# Fitting a minibinder to an acyl carrier protein

A surface that mixes carboxylates with exposed hydrophobic side chains poses a chemical problem: a partner must cover the greasy parts without stranding the charges away from water. The acyl carrier protein of Chitinophaga solisilvae presented such a surface to a 65-residue helical minibinder.

Target sequence: MKTTSLLLTLVAAFSLLSPKDAGALGSSQENETGNKAMSFSPGVSLTMRSTIEKRAYRIIHEIAAVDYSEIKPEASFVDDLGMDDLDFIEMIMAVEKEFGLEIPDEDAEKFKTVGDLIKYLKEKVE

Starting binder: QEKKAKAARKARRRAAKAKAKANGPNKKNIKKRIKMFFKIYKQFRKQGIDDIDEILDVLLDIRSA

Co-folded model of the target and the binder:
């Protein structure tokens, strides 16, 4: 009974703080943010960059069958993550589907490390 | 049904990869093989074939031949 009551309170508070309800509270902040609040902001771009890394790391983790701790920007796909030719191609296909991109083979062959892929994705998605 | 078939294909690829690794896979040709596979993949994509598992099954057959 006690824990059930606390869980209901948290759910209601979470629903009340939804972005659309927070938008109503945003009327007091409109003067401070000016006309830039809805179009584009550096904070939104940084959030998308984090999502890009998360999505790419998930693809790498699933295909290379390595622990997330081994997936580092300096880690080589072949030498450090143990990916073979089929794993690498599967990764590129999955990345193209995931991000809606077409990656030319001359660009894909330059991807030696995880950081190379991430940098490329950030440049193409942004 | 289709998920079990995809899991079976993935298991076959994993087994084939383990067999190649046990033989000491030849790293000197991996870049050339990646380029060849990428060109084949682009041809499949041009034809509207976008099932990654089916493309990989074809590439595995080519590598095994």
């Amino acid at each position: 009974m006690k824990t059930t009551s606390l869980l209901l309170t948290l759910v209601a508070a979470f629903s009340l703080l939804s972005p659309k309800d927070a938008g109503a509270l945003g009327s007091s902040q409109e003067n401070e943010t000016g006309n830039k609040a809805m179009s584009f902001s550096p904070g939104v771009s940084l959030t998308m960059r984090s999502t890009i890394e998360k999505r790419a790391y998930r693809i790498i983790h699933e295909i290379a069958a390595v622990d997330y701790s081994e997936i580092k920007p300096e880690a080589s796909f072949v030498d450090d993550l143990g990916m073979d030719d089929l794993d690498f191609i599967e990764m590129i296909m999955a990345v193209e589907k995931e991000f809606g991109l077409e990656i030319p083979d001359e660009d894909a062959e330059k991807f030696k490390t995880v950081g190379d892929l991430i940098k490329y994705l950030k440049e193409k998605v942004e | 049904q289709e998920k079990k078939a995809k899991a079976a294909r993935k298991a076959r690829r994993r087994a084939a990869k383990a067999k190649a690794k046990a033989n000491g896979p030849n790293k000197k040709n991996i870049k050339k093989r990646i380029k060849m596979f990428f060109k084949i993949y682009k041809q499949f994509r041009k034809q509207g074939i976008d099932d990654i598992d089916e493309i990989l099954d074809v590439l595995l057959d080519i590598r095994s031949a």

All structures were computed, and changes in binding reflect a prediction model's assessment of each interface, not a measurement. Each trial altered the running best, initially the starting binder.

## Trial 1: K17Q, F37M, I52F and I55V

Introducing K17Q, F37M, I52F and I55V was predicted to weaken binding greatly. Binder K17 had formed a salt bridge with target D87, F37 had covered target L86 and I89, and I52 and I55 had touched target M93. Glutamine removed the charge while the hydrophobic contacts were reshaped. No reliable pose emerged, so the cause remained unresolved.

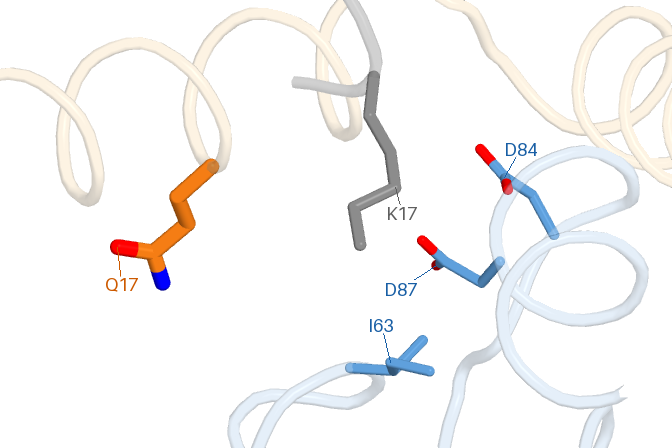
K17Q overlaid on the earlier pose near target I63, D84 and D87, with the old side chain gray, the new one orange and target residues blue. These views use one predicted model apiece and draw its polar contacts as dashes; the text counts only contacts that most of the models share.

## Trial 2: R33E and L56F

The computed verdict on R33E with L56F was a probable large loss of affinity. Binder R33 had paired with target D85, which glutamate would be expected to repel. Phenylalanine might also have crowded target E90 and M93, where binder L56 had rested. Without a dependable pose, both explanations were inferences.

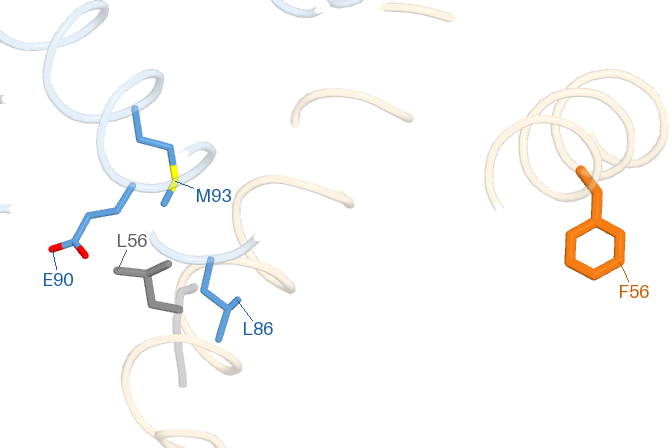
L56F overlaid on the earlier pose near target L86, E90 and M93.

## Trial 3: I30N and D51W

The I30N and D51W variant had far weaker predicted binding than the running best and could not be placed confidently. In the binder's second helix, I30 had lain against target V78, D84 and D85, while loop residue D51 had no steady contact. Asparagine plausibly gave up useful hydrophobic packing, although tryptophan could have disturbed the loop.

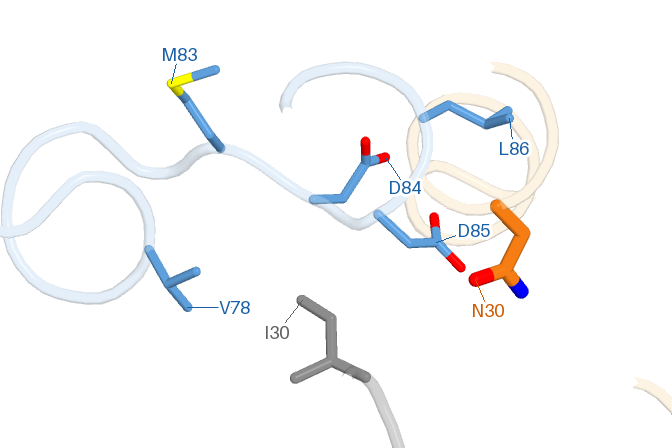
I30N overlaid on the earlier pose near target V78, D84 and D85.

## Trial 4: R9Y, R33N, K42R and D53Y

With R9Y, R33N, K42R and D53Y introduced, modelled binding improved, and this variant became the running best. Binder D53 had sat close to the like charge of target E90; tyrosine instead packed against that glutamate and hydrogen-bonded to it. Binder R42 retained lysine's salt bridge to target E96 and hydrogen bond to the I103 backbone, and its broader guanidinium group also reached target E102 and D105.

Binder N33 held target D85 through a hydrogen bond in place of a salt bridge, and Y9 grazed target L86 and E90. The pose shifted too, moving binder R13 from target E90 to D84. Relieved repulsion and wider charge pairing probably helped, but no replacement was isolated.

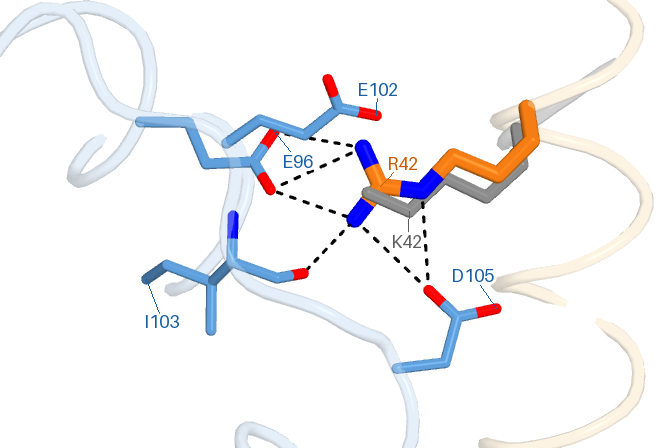
K42R near target E96, E102, I103 and D105, with the old binder overlaid on the new pose.

## Trial 5: F44L and I49V

For F44L with I49V, the prediction was probably no real difference in affinity, so the running best stood. Binder F44 had packed against target F14, outside the main site, and loop residue I49 had brushed it. Neither smaller side chain kept a steady contact, suggesting that this peripheral patch contributed little.

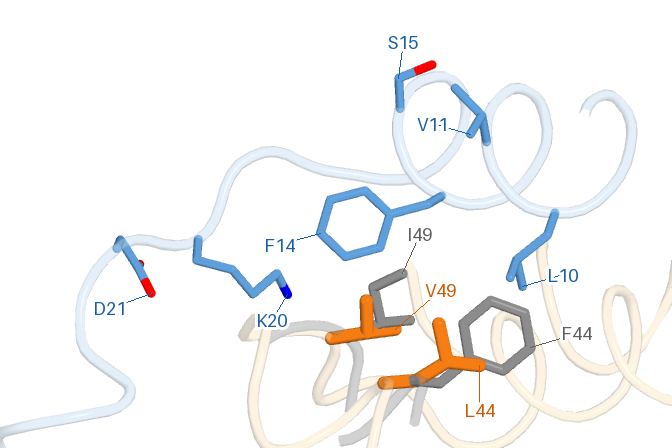
F44L and I49V near target L10, V11 and F14.

## Trial 6: F38E and L56W

The F38E and L56W variant was computed to bind far more weakly than the running best. Binder F38 had lain among target F88, I89, I92 and A108, with D105 and E109 alongside, an unpromising environment for another carboxylate. Tryptophan also demanded more room beside target E90 and M93. No credible pose was available to distinguish these effects.

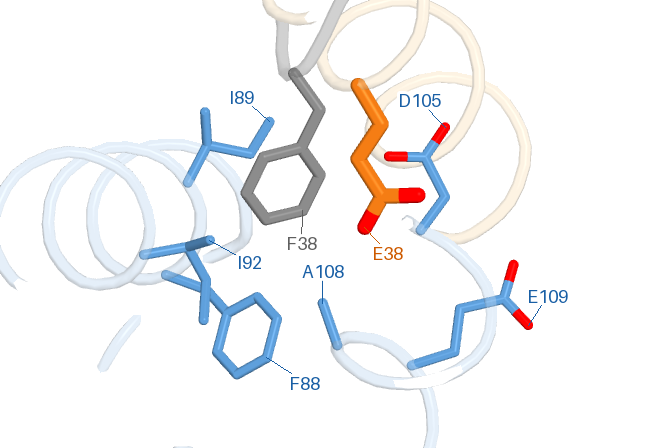
F38E near target F88, I89, I92, D105, A108 and E109.

## Trial 7: R13H and F38L

Introducing R13H and F38L strengthened predicted binding, and both were carried forward. In the binder's first helix, H13 exchanged arginine's salt bridges to target D84 and D87 for a hydrogen bond to D84, while still touching L86. Binder L38 kept contact with target I89, D105 and A108 but no longer reached F88, I92 or E109.

Elsewhere, binder K17 and I30 settled against target D84, and I30 also against V78. The smaller side chains may have allowed closer seating, although their separate contributions were unknown.

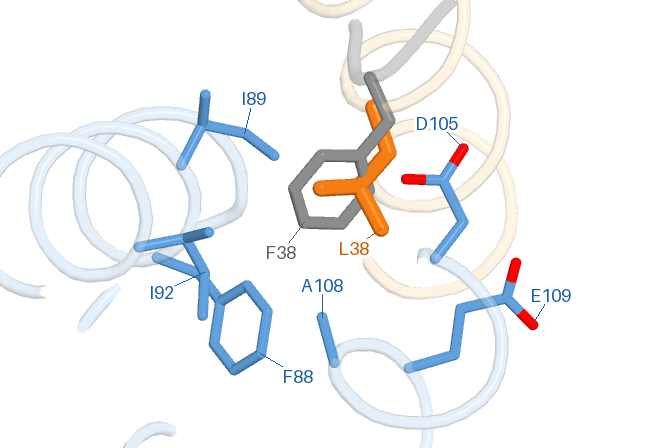
F38L near target F88, I89, I92, D105, A108 and E109.

## Trial 8: E2S and I52N

The modelled effect of E2S with I52N was a probable gain in affinity, making this the running best. Binder position 2 had no steady contact immediately before or after the replacement. In the third helix, N52 still touched target M93 but lost isoleucine's contact with A94. These contacts did not explain the gain, though removing a negative charge might have suited the acidic target.

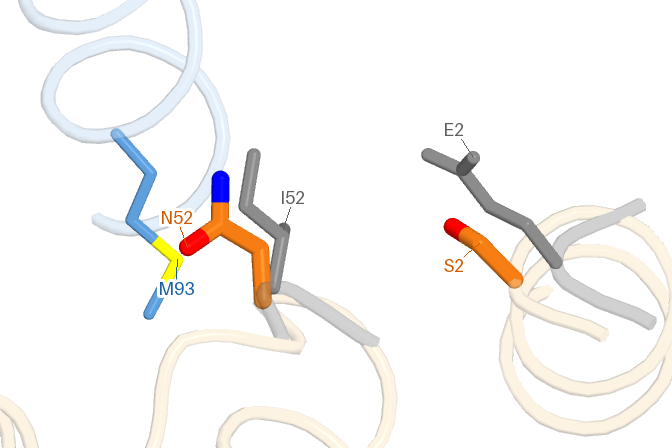
I52N and E2S, with target M93 drawn and the old binder overlaid on the new pose.

## Trial 9: N52D and Y53L

The N52D and Y53L variant showed weaker predicted binding than the running best. Binder D52 gained a salt bridge to target K97, but L53 lost tyrosine's packing and hydrogen bond with target E90, and binder L56 left target I89. The new charge pair apparently did not compensate for these losses.

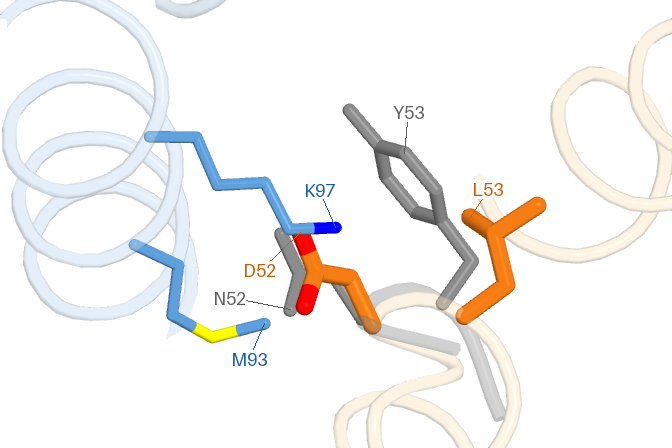
N52D and Y53L, with target M93 and K97 drawn and the old binder overlaid on the new pose.

## Trial 10: L56M and L60F

When L56M and L60F were introduced, computed binding weakened. Binder M56 added target L86 to leucine's contacts with I89, E90 and M93, while F60 remained on L86. Between them, binder L59 moved from target L86 to I89. The replacements may have disturbed a close fit despite reaching more of the surface.

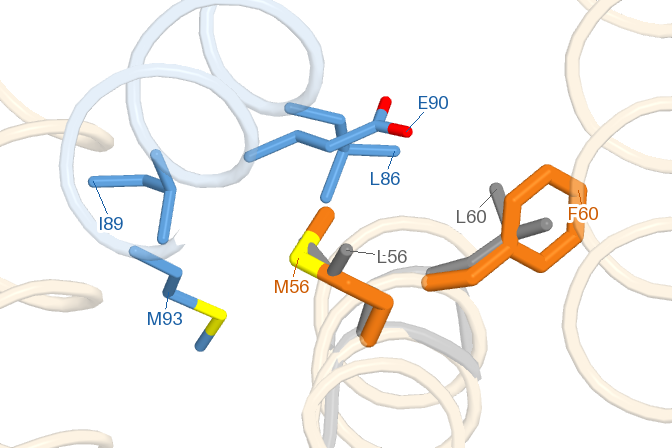
L56M and L60F near target L86, I89, E90 and M93, with the old binder overlaid on the new pose.

## Trial 11: Y9L and N52M

For Y9L with N52M, the prediction pointed to a large loss of affinity. Binder L9 lacked tyrosine's faint contacts with target L86 and E90, while M52 touched target A94 as well as M93. The unchanged binder Y53 lost its hold on target E90, and L56 left target I89. These indirect losses may have mattered most.

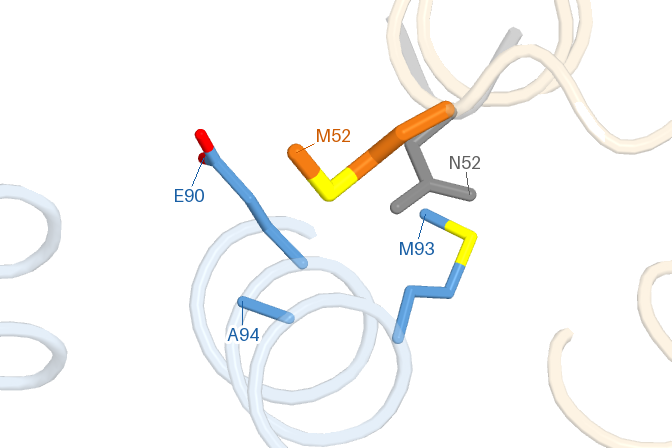
N52M near target E90, M93 and A94, with the old binder overlaid on the new pose.

## Trial 12: K27V and Y41M

The K27V and Y41M variant fell far below the running best in predicted binding, with no trustworthy pose. Binder K27 had formed a salt bridge with target D79, while Y41 had packed against target M93 and hydrogen-bonded to E96. Neither new side chain could supply those polar interactions, so either loss might have been responsible.

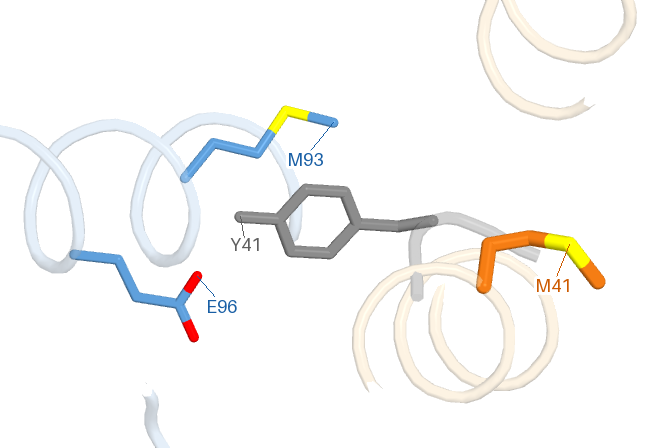
Y41M overlaid on the earlier pose near target M93 and E96.

## Trial 13: Y41K and Y53F

Introducing Y41K and Y53F sharply weakened modelled binding and left the pose uncertain. Lysine could in principle have paired with target E96, but lacked the ring that had covered target M93. Phenylalanine kept a ring but lacked the hydroxyl for target E90. Each thus preserved only part of tyrosine's chemistry.

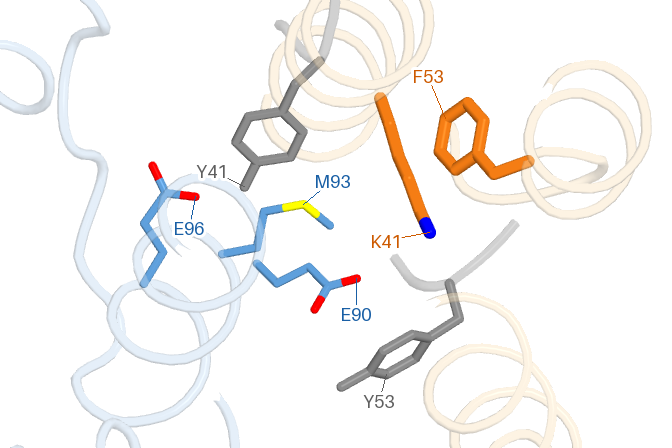
Y41K and Y53F near target E90, M93 and E96.

## Trial 14: F37I and L59M

The computed verdict on F37I with L59M was probably much lower affinity. Binder I37 still touched target D85, L86 and I89, and M59 still touched L86. Binder Y41 gained contact with target I89 as L56 lost it. Such modest changes did not explain the size of the drop, although side-chain shape may have mattered.

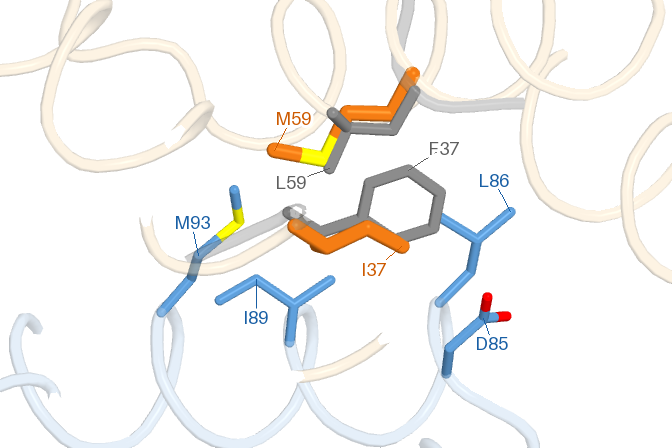
F37I and L59M near target D85, L86, I89 and M93, with the old binder overlaid on the new pose.

## Trial 15: L38R and F44R

The L38R and F44R variant had far weaker predicted binding than the running best. Binder R38 gained salt bridges to target E96 and D105 and a hydrogen bond to the I103 backbone, but lost contact with A108. Those new partners already served binder R42, so the arginines may have competed. Binder K17 also lost its hydrogen bond to the target G82 backbone, and K35 left target E109. Position 44 had no steady contact in either design.

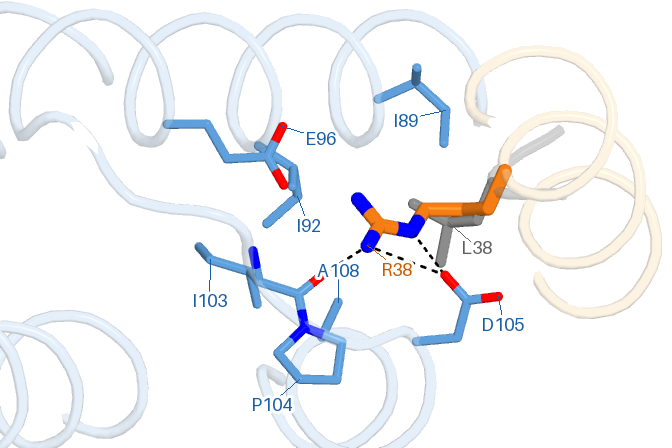
L38R near target I89, E96, I103, D105 and A108.

## Trial 16: Y41D, F44L, I49G and E54R

With Y41D, F44L, I49G and E54R introduced, binding was expected to weaken greatly, and no reliable pose formed. Only binder Y41 had held a steady target contact. Aspartate removed its ring and would have faced the like charge of target E96. This was the likeliest cause, although glycine could also have loosened the binder's loop.

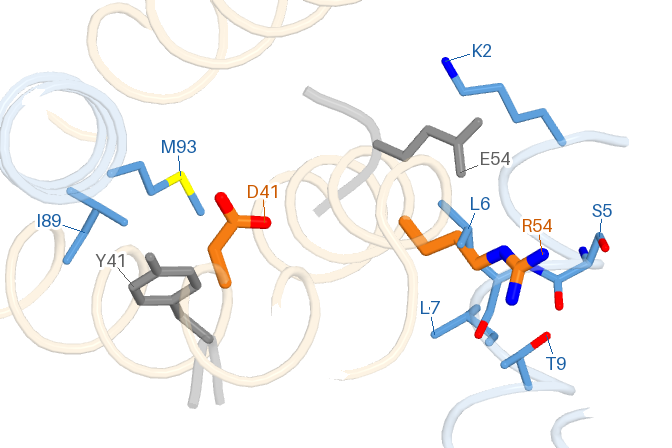
Y41D and E54R overlaid on the earlier pose, with target residues including L6, L7, I89 and M93.

## The resulting design

The overall best came from trial 8 and carried E2S, R9Y, R13H, R33N, F38L, K42R, I52N and D53Y. Its interface was modelled with confidence, and its predicted binding was far better than that of the starting binder.

Final binder: QSKKAKAAYKARHRAAKAKAKANGPNKKNIKKNIKMFLKIYRQFRKQGIDDNYEILDVLLDIRSA

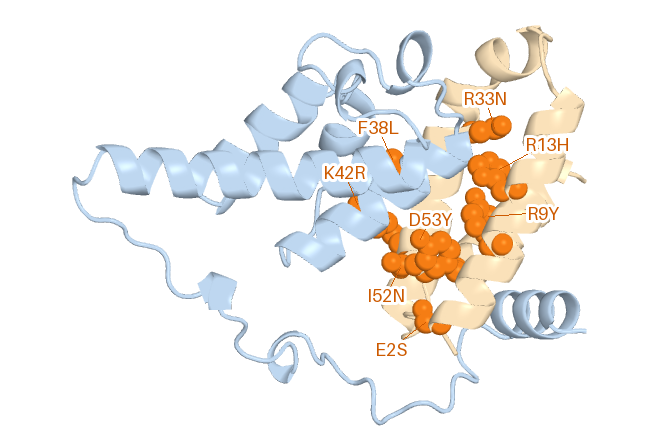
The final complex, with the target pale blue, the binder pale orange and side chains that differ from the start as orange spheres.

## What this target wants from a binder

The predictions favored a hydrophobic center over target L86, I89 and M93, supplied by binder F37, L38, I55, L56, L59 and L60, with I30 and I34 extending it to target V78 and F88. Around it, they favored donors and positive charges: binder H13 and N33 hydrogen-bonded to target D84 and D85, while K10, K17, K27, R42, R45 and R63 formed salt bridges along the acidic rim. Tyrosines at binder positions 41 and 53 combined packing with hydrogen bonds to target E96 and E90. A small neutral asparagine suited position 52.

Because replacements came in groups, these preferences remained inferences. The predictions argued against carboxylates facing the acidic rim, either charge at binder position 38, exchanging leucine at 56 for longer or bulkier side chains, and giving up the tyrosine at 41 or 53. Extra salt bridges offered no assurance of better predicted binding when existing contacts were lost.